Side-chain replacements in a minibinder for the phosphorylase b kinase regulatory subunit

Target, phosphorylase b kinase regulatory subunit: MRSRSNSGVRLDGYARLVHQTILCHQNPVTGLLPASYDQKDAWVRDNVYSILAVWGLGLAYRKNADRDEDKAKAYELEQSVVKLMRGLLHCMIRQVDKVESFKYSQSTKDSLHAKYNTKTCATVVGDDQWGHLQLDATSVYLLFLAQMTASGLHIIHSLDEVNFIQNLVFYIEAAYKTADFGIWERGDKTNQGISELNASSVGMAKVIFLALFVPTVG

Starting minibinder: GARTILELARRLAARNPKYGGEFLFFDATIHVAIFAKKKGSPRLREIAKILAMITLDMIDDFDDDDDDDEDLREFKRLFKRFVRRFLNS

The two are predicted to dock like this:
């Protein structure tokens, strides 16, 4: 057993924080996280951003690798990441009819909800914070799904799930071209950075998914 | 600002496959920090700070094989400035 490096000691400190702040709140069945200390429902964007800290810690443990336990820790963290990303996938799959309808209607009423019950993956109906984060939340999910998959995480398990992800890309492309921004976050002049991140996110996700999902010669 | 950092990250990721995962992760950190500052709950802000601290450690340990790469030097400078400013906010 090697001695613990200074980097390893720092990582162990981060692991305690990540557990206390994030992982101890993860639903053991759905993999979903509550949005905040006060709000028990899962928001897509908050979930994805929270699990990025878990994924980053996993990457750092793999790079540091003082001990075999560091590799095991990275794997454990990666399993929590996969569980969360699959939980969100299941939430969105329940809304497949909206994704299909939007291709034809291009209406905000056919937009994905971005808030779910952490126990059941069901959409939360009647929330006043509804809708204004749905497109950018979906874009963020697709971006990080693509990045995590390119990094080697096995999140997508079946052809049906691949087909659904392809439909999500089409959904976002159609929504981006729509002049109706009712489901995007609307702010004053400070929103421009968020819009730019969303456009960038869709572009990167398309490139990565095309590389990953282009059929091999059969 | 953030636009310039993201553009550099993409160029560096395209030129340096050995750093692809790290640049993707740094890109993600910028996304989280911007959202957490503008719209984040107290928990999300705390999480963003944890992520920011992890990324600063990673970029400080970053392999210097490409010390002569001006884009990499500029990216490190801008990224560290952005993240440190976020941590102090």
């Amino acid at each position: 057993m090697r001695s613990r490096s200074n980097s390893g000691v720092r990582l162990d400190g981060y692991a305690r924080l990540v557990h206390q702040t994030i992982l101890c709140h993860q639903n053991p069945v759905t993999g979903l996280l509550p949005a905040s200390y006060d709000q028990k429902d899962a928001w897509v964007r908050d979930n994805v951003y929270s699990i990025l800290a878990v994924w980053g810690l996993g990457l750092a443990y793999r790079k540091n690798a003082d001990r075999d336990e560091d590799k095991a820790k990275a794997y454990e963290l990666e399993q929590s990441v996969v569980k969360l990303m699959r939980g969100l996938l299941h939430c969105m799959i329940r809304q497949v009819d909206k994704v299909e309808s939007f291709k034809y209607s291009q209406s905000t009423k056919d937009s994905l909800h971005a808030k779910y019950n952490t126990k059941t993956c069901a959409t939360v109906v009647g929330d006043d914070q509804w809708g204004h984060l749905q497109l950018d939340a979906t874009s963020v999910y697709l971006l990080f799904l693509a990045q995590m998959t390119a990094s080697g995480l096995h999140i997508i398990h079946s052809l049906d799930e691949v087909n659904f992800i392809q439909n999500l890309v089409f959904y976002i492309e159609a929504a981006y071209k729509t002049a109706d921004f009712g489901i995007w976050e609307r702010g004053d002049k400070t929103n421009q950075g968020i819009s730019e991140l969303n456009a960038s996110s869709v572009g990167m996700a398309k490139v990565i998914f095309l590389a990953l999902f282009v059929p091999t010669v059969g | 600002g953030a636009r310039t950092i993201l553009e550099l990250a993409r160029r560096l990721a395209a030129r340096n496959p050995k750093y692809g995962g790290e640049f993707l992760f740094f890109d993600a950190t910028i996304h989280v920090a911007i959202f957490a500052k503008k719209k984040g709950s107290p928990r999300l802000r705390e999480i963003a700070k944890i992520l920011a601290m992890i990324t600063l450690d990673m970029i400080d340990d970053f392999d210097d094989d490409d010390d002569d790469d001006e884009d990499l030097r500029e990216f490190k400078r801008l990224f560290k400035r952005f993240v440190r400013r976020f941590l102090n906010s």

All structures here are modelled, and every binding outcome is a prediction drawn from those models rather than a measurement.

The first design carries R43S, and its predicted affinity is compromised. In the starting sequence, our baseline, Arg43 of the binder's third helix lies against target His25, Ser36 and Tyr37 and hydrogen-bonds to the backbone of Pro34. Serine only grazes Ala35 and Ser36, and binder Glu46 also loses its hydrogen bond to target Tyr37. In this background, the long arginine seems to help secure that target loop.

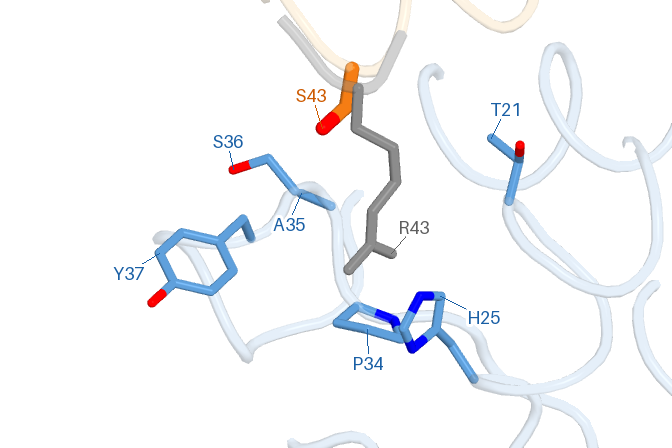
R43S near target His25, Pro34, Ser36 and Tyr37, with the old side chain gray, the new one orange and target residues blue. Throughout, dashed lines are the polar contacts of just the one model drawn; the text counts only contacts that most of the models share.

Of the baseline and the S41F variant, the better predicted binder is the baseline. Ser41, in a binder loop, brushes target Ala35 and Ser36, while phenylalanine finds no lasting partner. Binder Arg43 gains a backbone hydrogen bond to target Ala35 but leaves Ser36 and Tyr37, and Glu46 again loses its bond to Tyr37. The ring may disturb its neighbors while contributing nothing itself.

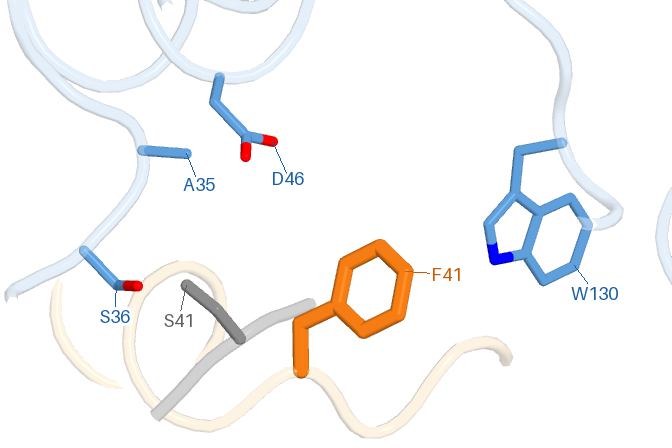
S41F with target Ala35, Ser36, Asp46 and Trp130.

Think of R3V as a neutral replacement for predicted binding. Arg3, in the binder's first helix, forms a salt bridge with target Glu196 that valine cannot keep. Another bridge appears between binder Glu22 and target Lys63, so the original is either dispensable or compensated.

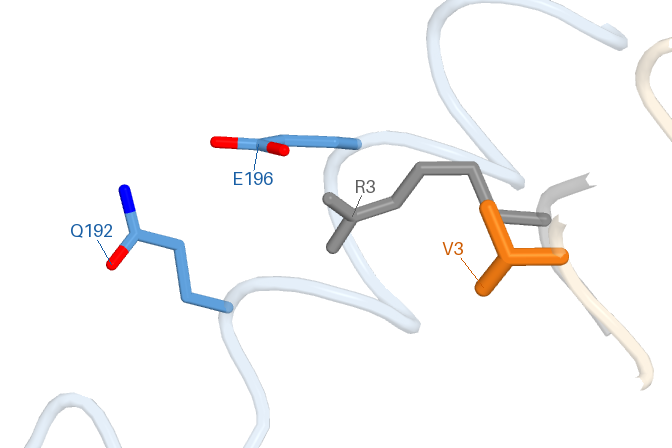
R3V with target Gln192 and Glu196.

My expectation is that D57Q leaves binding essentially unchanged. Asp57, in the binder's third helix, makes a salt bridge with target Arg10 and a hydrogen bond with Tyr14. Glutamine hydrogen-bonds to Arg10 and the Ser7 backbone and reaches Leu11. The trade appears even, suggesting that this position does not need a negative charge.

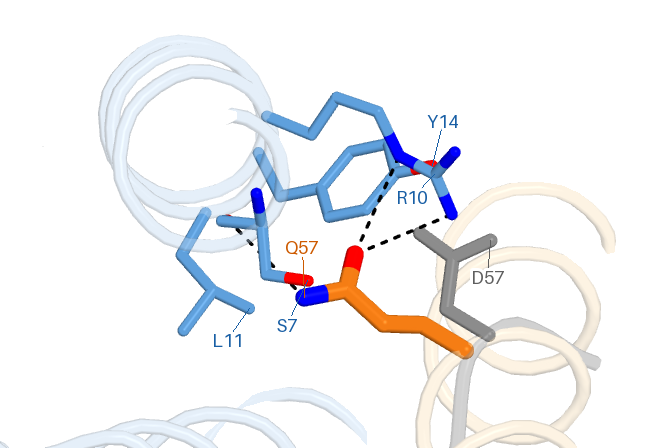
D57Q with target Ser7, Arg10, Leu11 and Tyr14.

The next design introduces I54Y, and the predicted outcome is a decline in binding. Ile54, in the third helix, rests against target Tyr14 and Leu57. Tyrosine keeps both, extends to Gly56 and Ala60, and hydrogen-bonds to the Gly56 backbone. Farther along the helix, however, binder Arg43 and Glu46 both let go of target Tyr37. The larger ring may change how the helix sits, costing more than it gains locally.

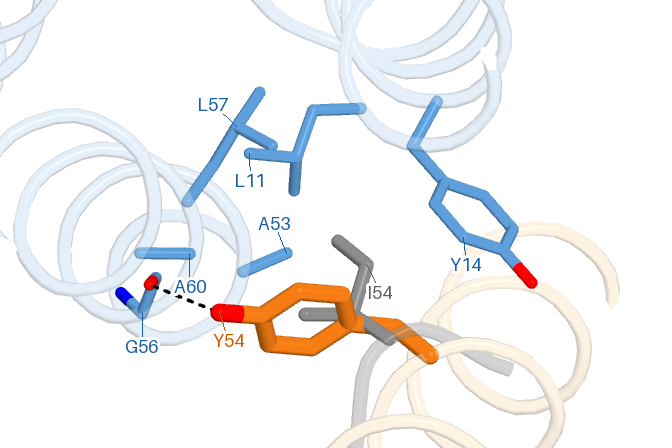
I54Y with target Tyr14, Gly56, Leu57 and Ala60.

The L51P variant is predicted to bind far less tightly than the baseline. Leu51 meets target Leu52 and Ala53 from the middle of the binder's third helix. The proline variant cannot be placed reliably on the target, so its contacts are unknown. Proline lacks the backbone amide hydrogen that a helix needs, and probably distorts this one.

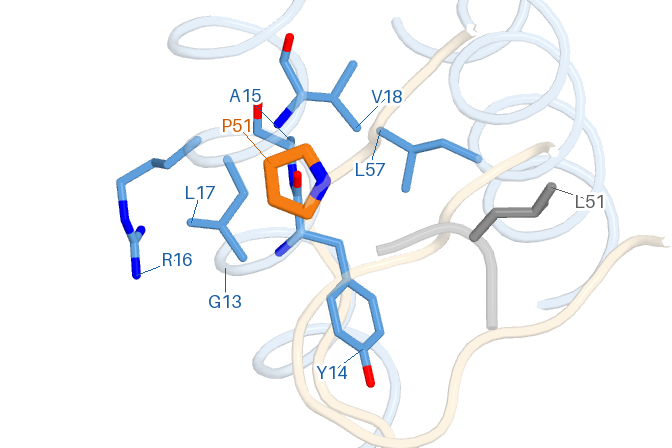
L51P laid onto the earlier design's pose, with target Tyr14, Leu17, Val18 and Leu57.

With K39Y and I47V together, predicted affinity is improved. Lys39, in the binder's second helix, has no consistent partner, whereas tyrosine leans on target Thr190. In the third helix, Val47 keeps the isoleucine's contacts with target Ile22 and Ser50 but gives up Thr21. Binder Leu24 and Met58 gain target Phe144 and Gly56 respectively, while binder Leu51 leaves target Leu52. The new ring could help, as could a closer fit around the smaller valine, but their effects cannot be separated. Both replacements enter the baseline.

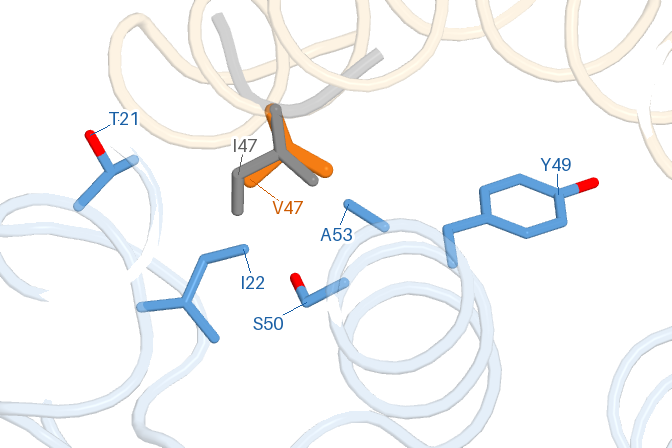
I47V with target Thr21, Ile22, Tyr49, Ser50 and Ala53.

Between the new baseline and a design with E46K and V47I, the prediction favors the baseline. Lysine gives up binder Glu46's hydrogen bond to target Tyr37 and only skims Thr21, and binder Arg43 loses Tyr37 too. The restored isoleucine regains target Thr21, while the recently gained contacts of binder Leu24 and Met58 disappear. The charge reversal, the extra bulk at 47 or both could be responsible.

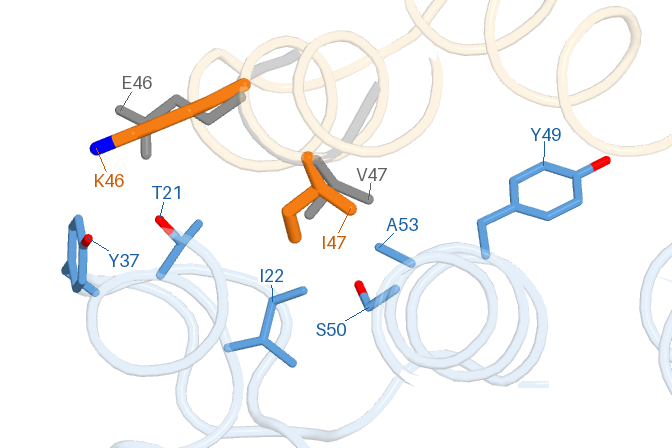
V47I and E46K with target Thr21, Ile22, Tyr37 and Ser50.

Think of S41R with I50H as a large downgrade to predicted binding. Unlike the serine, binder Arg41 reaches target Trp43 and forms a salt bridge with Asp46. In the third helix, His50 keeps the isoleucine's contacts with target Leu17 and Thr21 but loses Val18. The binder as a whole shifts, and Glu46 loses its bond to target Tyr37. A polar ring may suit this largely hydrophobic patch poorly, though bulk in the binder loop may also contribute.

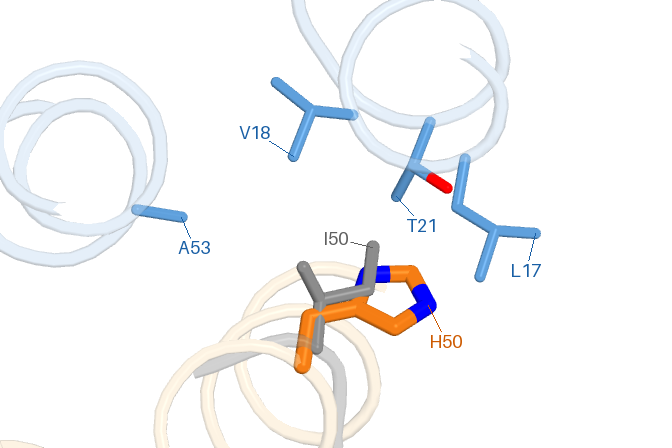
I50H with target Leu17, Val18, Thr21 and Ala53.

I expect L24V with Y39R, both in the second helix, to leave binding about where it is. Valine touches target Phe144 and Gln147 just as leucine does. Arginine replaces the tyrosine's contact with target Thr190 with glancing approaches to Gly187, Thr190 and Asn191. Unless the two effects cancel, an aromatic ring at binder position 39 is not essential.

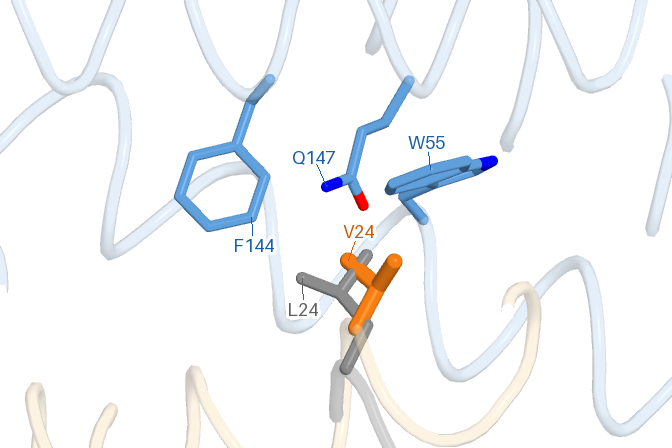
L24V with target Trp55, Phe144 and Gln147.

Another design combines R43S with V47S, and the predicted outcome is no appreciable change. Ser43 again loses the arginine's hold on the target loop, and the bond from binder Glu46 to target Tyr37 goes with it. Ser47 keeps the valine's contacts with target Ile22 and Ser50 and adds a hydrogen bond to Ser50, while the bridge from binder Glu22 to target Lys63 appears. These gains may offset the losses. Since R43S alone is unfavorable in the starting sequence, the arginine's value seems to depend on its surroundings.

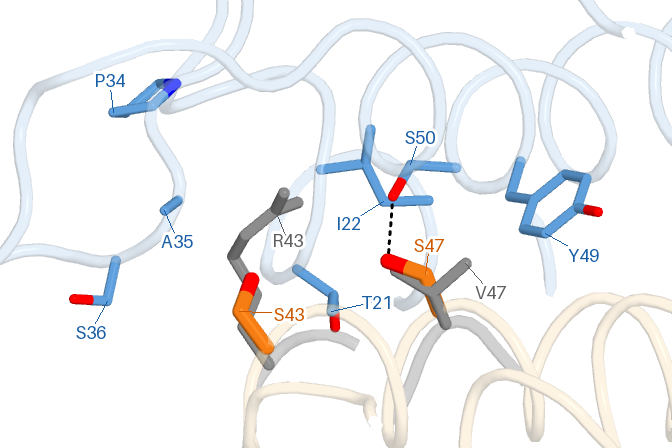
R43S and V47S with target Ile22, Pro34, Ala35, Ser36 and Ser50.

The K38N variant is modelled to bind about as tightly as the baseline. Lys38, in the binder's second helix, now makes only marginal contact with target Thr190, and asparagine makes none that persists. There is apparently little here to lose.

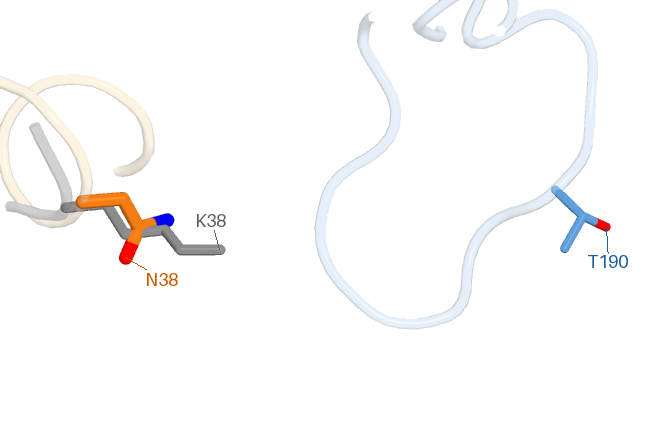
K38N with target Thr190.

For D57F, predicted affinity is improved. Phenylalanine sacrifices the aspartate's salt bridge to target Arg10 and hydrogen bond to Tyr14, but spreads across Ser7, Arg10, Leu11, Tyr14, Ala60 and Asn64. Binder Asp60 takes over the bridge to Arg10, binder Asp61 hydrogen-bonds to target Asn64, and binder Glu22 pairs with target Lys63. Given that glutamine is neutral here, the gain probably comes from burying a broad nonpolar ring while a neighbor satisfies the arginine's charge. D57F joins the baseline.

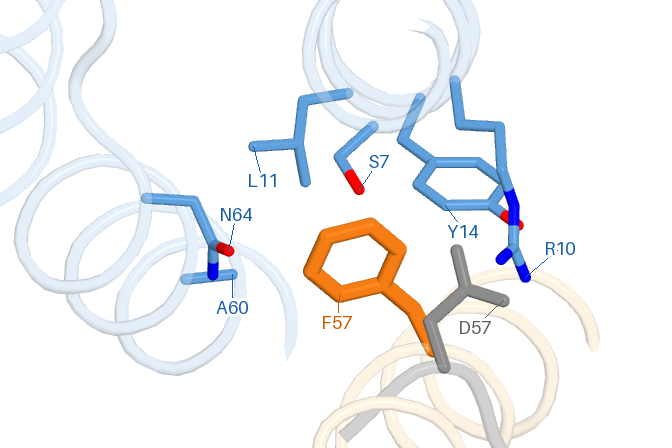
D57F with target Ser7, Arg10, Leu11, Tyr14, Ala60 and Asn64.

Comparing this baseline with a design carrying L24V and L51H, the stronger predicted binder is the baseline. Valine preserves the leucine's contacts with target Trp55, Phe144 and Gln147. His51 adds target Leu52 to the existing Ala53 contact and hydrogen-bonds to the backbones of Tyr49 and Ala53. However, binder Phe25 loses target Trp55 and Leu59, and binder Met58 loses Gly56. Because L24V is tolerated in an earlier pairing, I suspect the histidine, whose new bonds may not repay burying a polar ring, though this design does not isolate it.

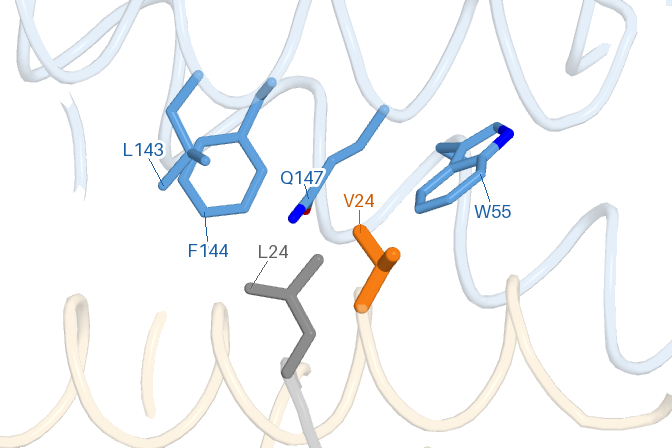
L24V with target Trp55, Leu143, Phe144 and Gln147.

Think of F35D with V47I as a downgrade to predicted binding. Phe35, in the binder's second helix, lies against target Arg45 and Tyr49. Aspartate forms salt bridges with Arg45 and Arg186 and a hydrogen bond with Tyr49, but sits near the like charge of target Asp136. Ile47 touches the same target residues as valine. Elsewhere, binder Glu22, Leu24 and Arg43 lose target Lys63, Trp55 and His25 respectively. Repulsion and the missing ring may outweigh the new bridges, although the isoleucine could share the cost.

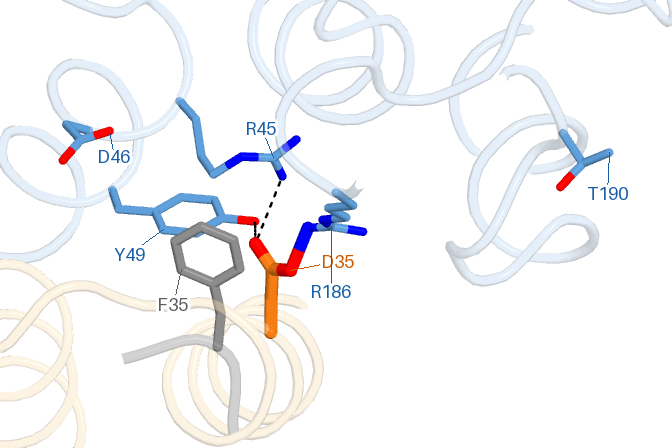
F35D with target Arg45, Asp46, Tyr49, Arg186 and Thr190.

The best design overall carries K39Y, I47V and D57F. Its interface is modelled with confidence, and it is predicted to bind far better than the starting sequence.

Final minibinder: GARTILELARRLAARNPKYGGEFLFFDATIHVAIFAKKYGSPRLREVAKILAMITLFMIDDFDDDDDDDEDLREFKRLFKRFVRRFLNS

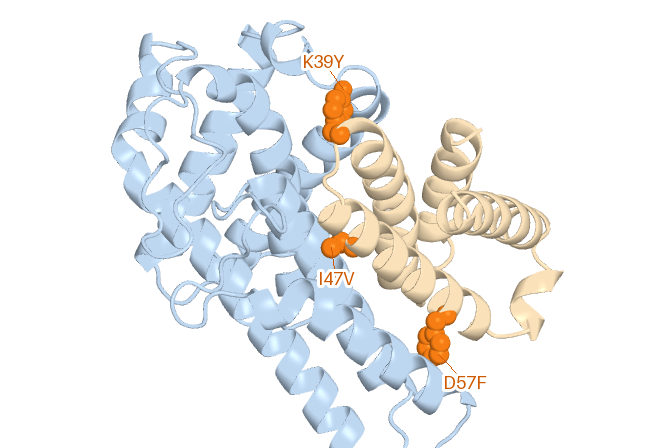
The whole final complex, with the target pale blue, the binder pale orange and side chains that differ from the start as orange spheres.

For this target, the predictions favor a largely hydrophobic face built from the binder's second and third helices. The clearest preference is phenylalanine at binder position 57, beside target Arg10, Leu11 and Tyr14, with binder Asp60 nearby to pair with the arginine. Position 54 does better with isoleucine than with tyrosine. Paired replacements suggest keeping positions 50 and 51 aliphatic, 35 aromatic against target Arg45 and Tyr49, and 47 small against target Ile22 and Ser50. Binder Leu24, Phe25 and Ala28 cover the target surface around Trp55 and Phe144, although valine appears acceptable at 24 and the other two are untested.

At the target loop from Pro34 to Tyr37, the models favor keeping binder Arg43 and Glu46 with a small residue at 41, though losing the arginine can be tolerated alongside Ser47. Binder positions 3, 38 and 39 look permissive, and Tyr39 has no steady contact in the final model. The predictions argue against proline within the third helix, bulky rings at 41 or 54, and probably polar or charged groups at 35, 50 and 51, where even added hydrogen bonds or salt bridges can accompany weaker predicted binding.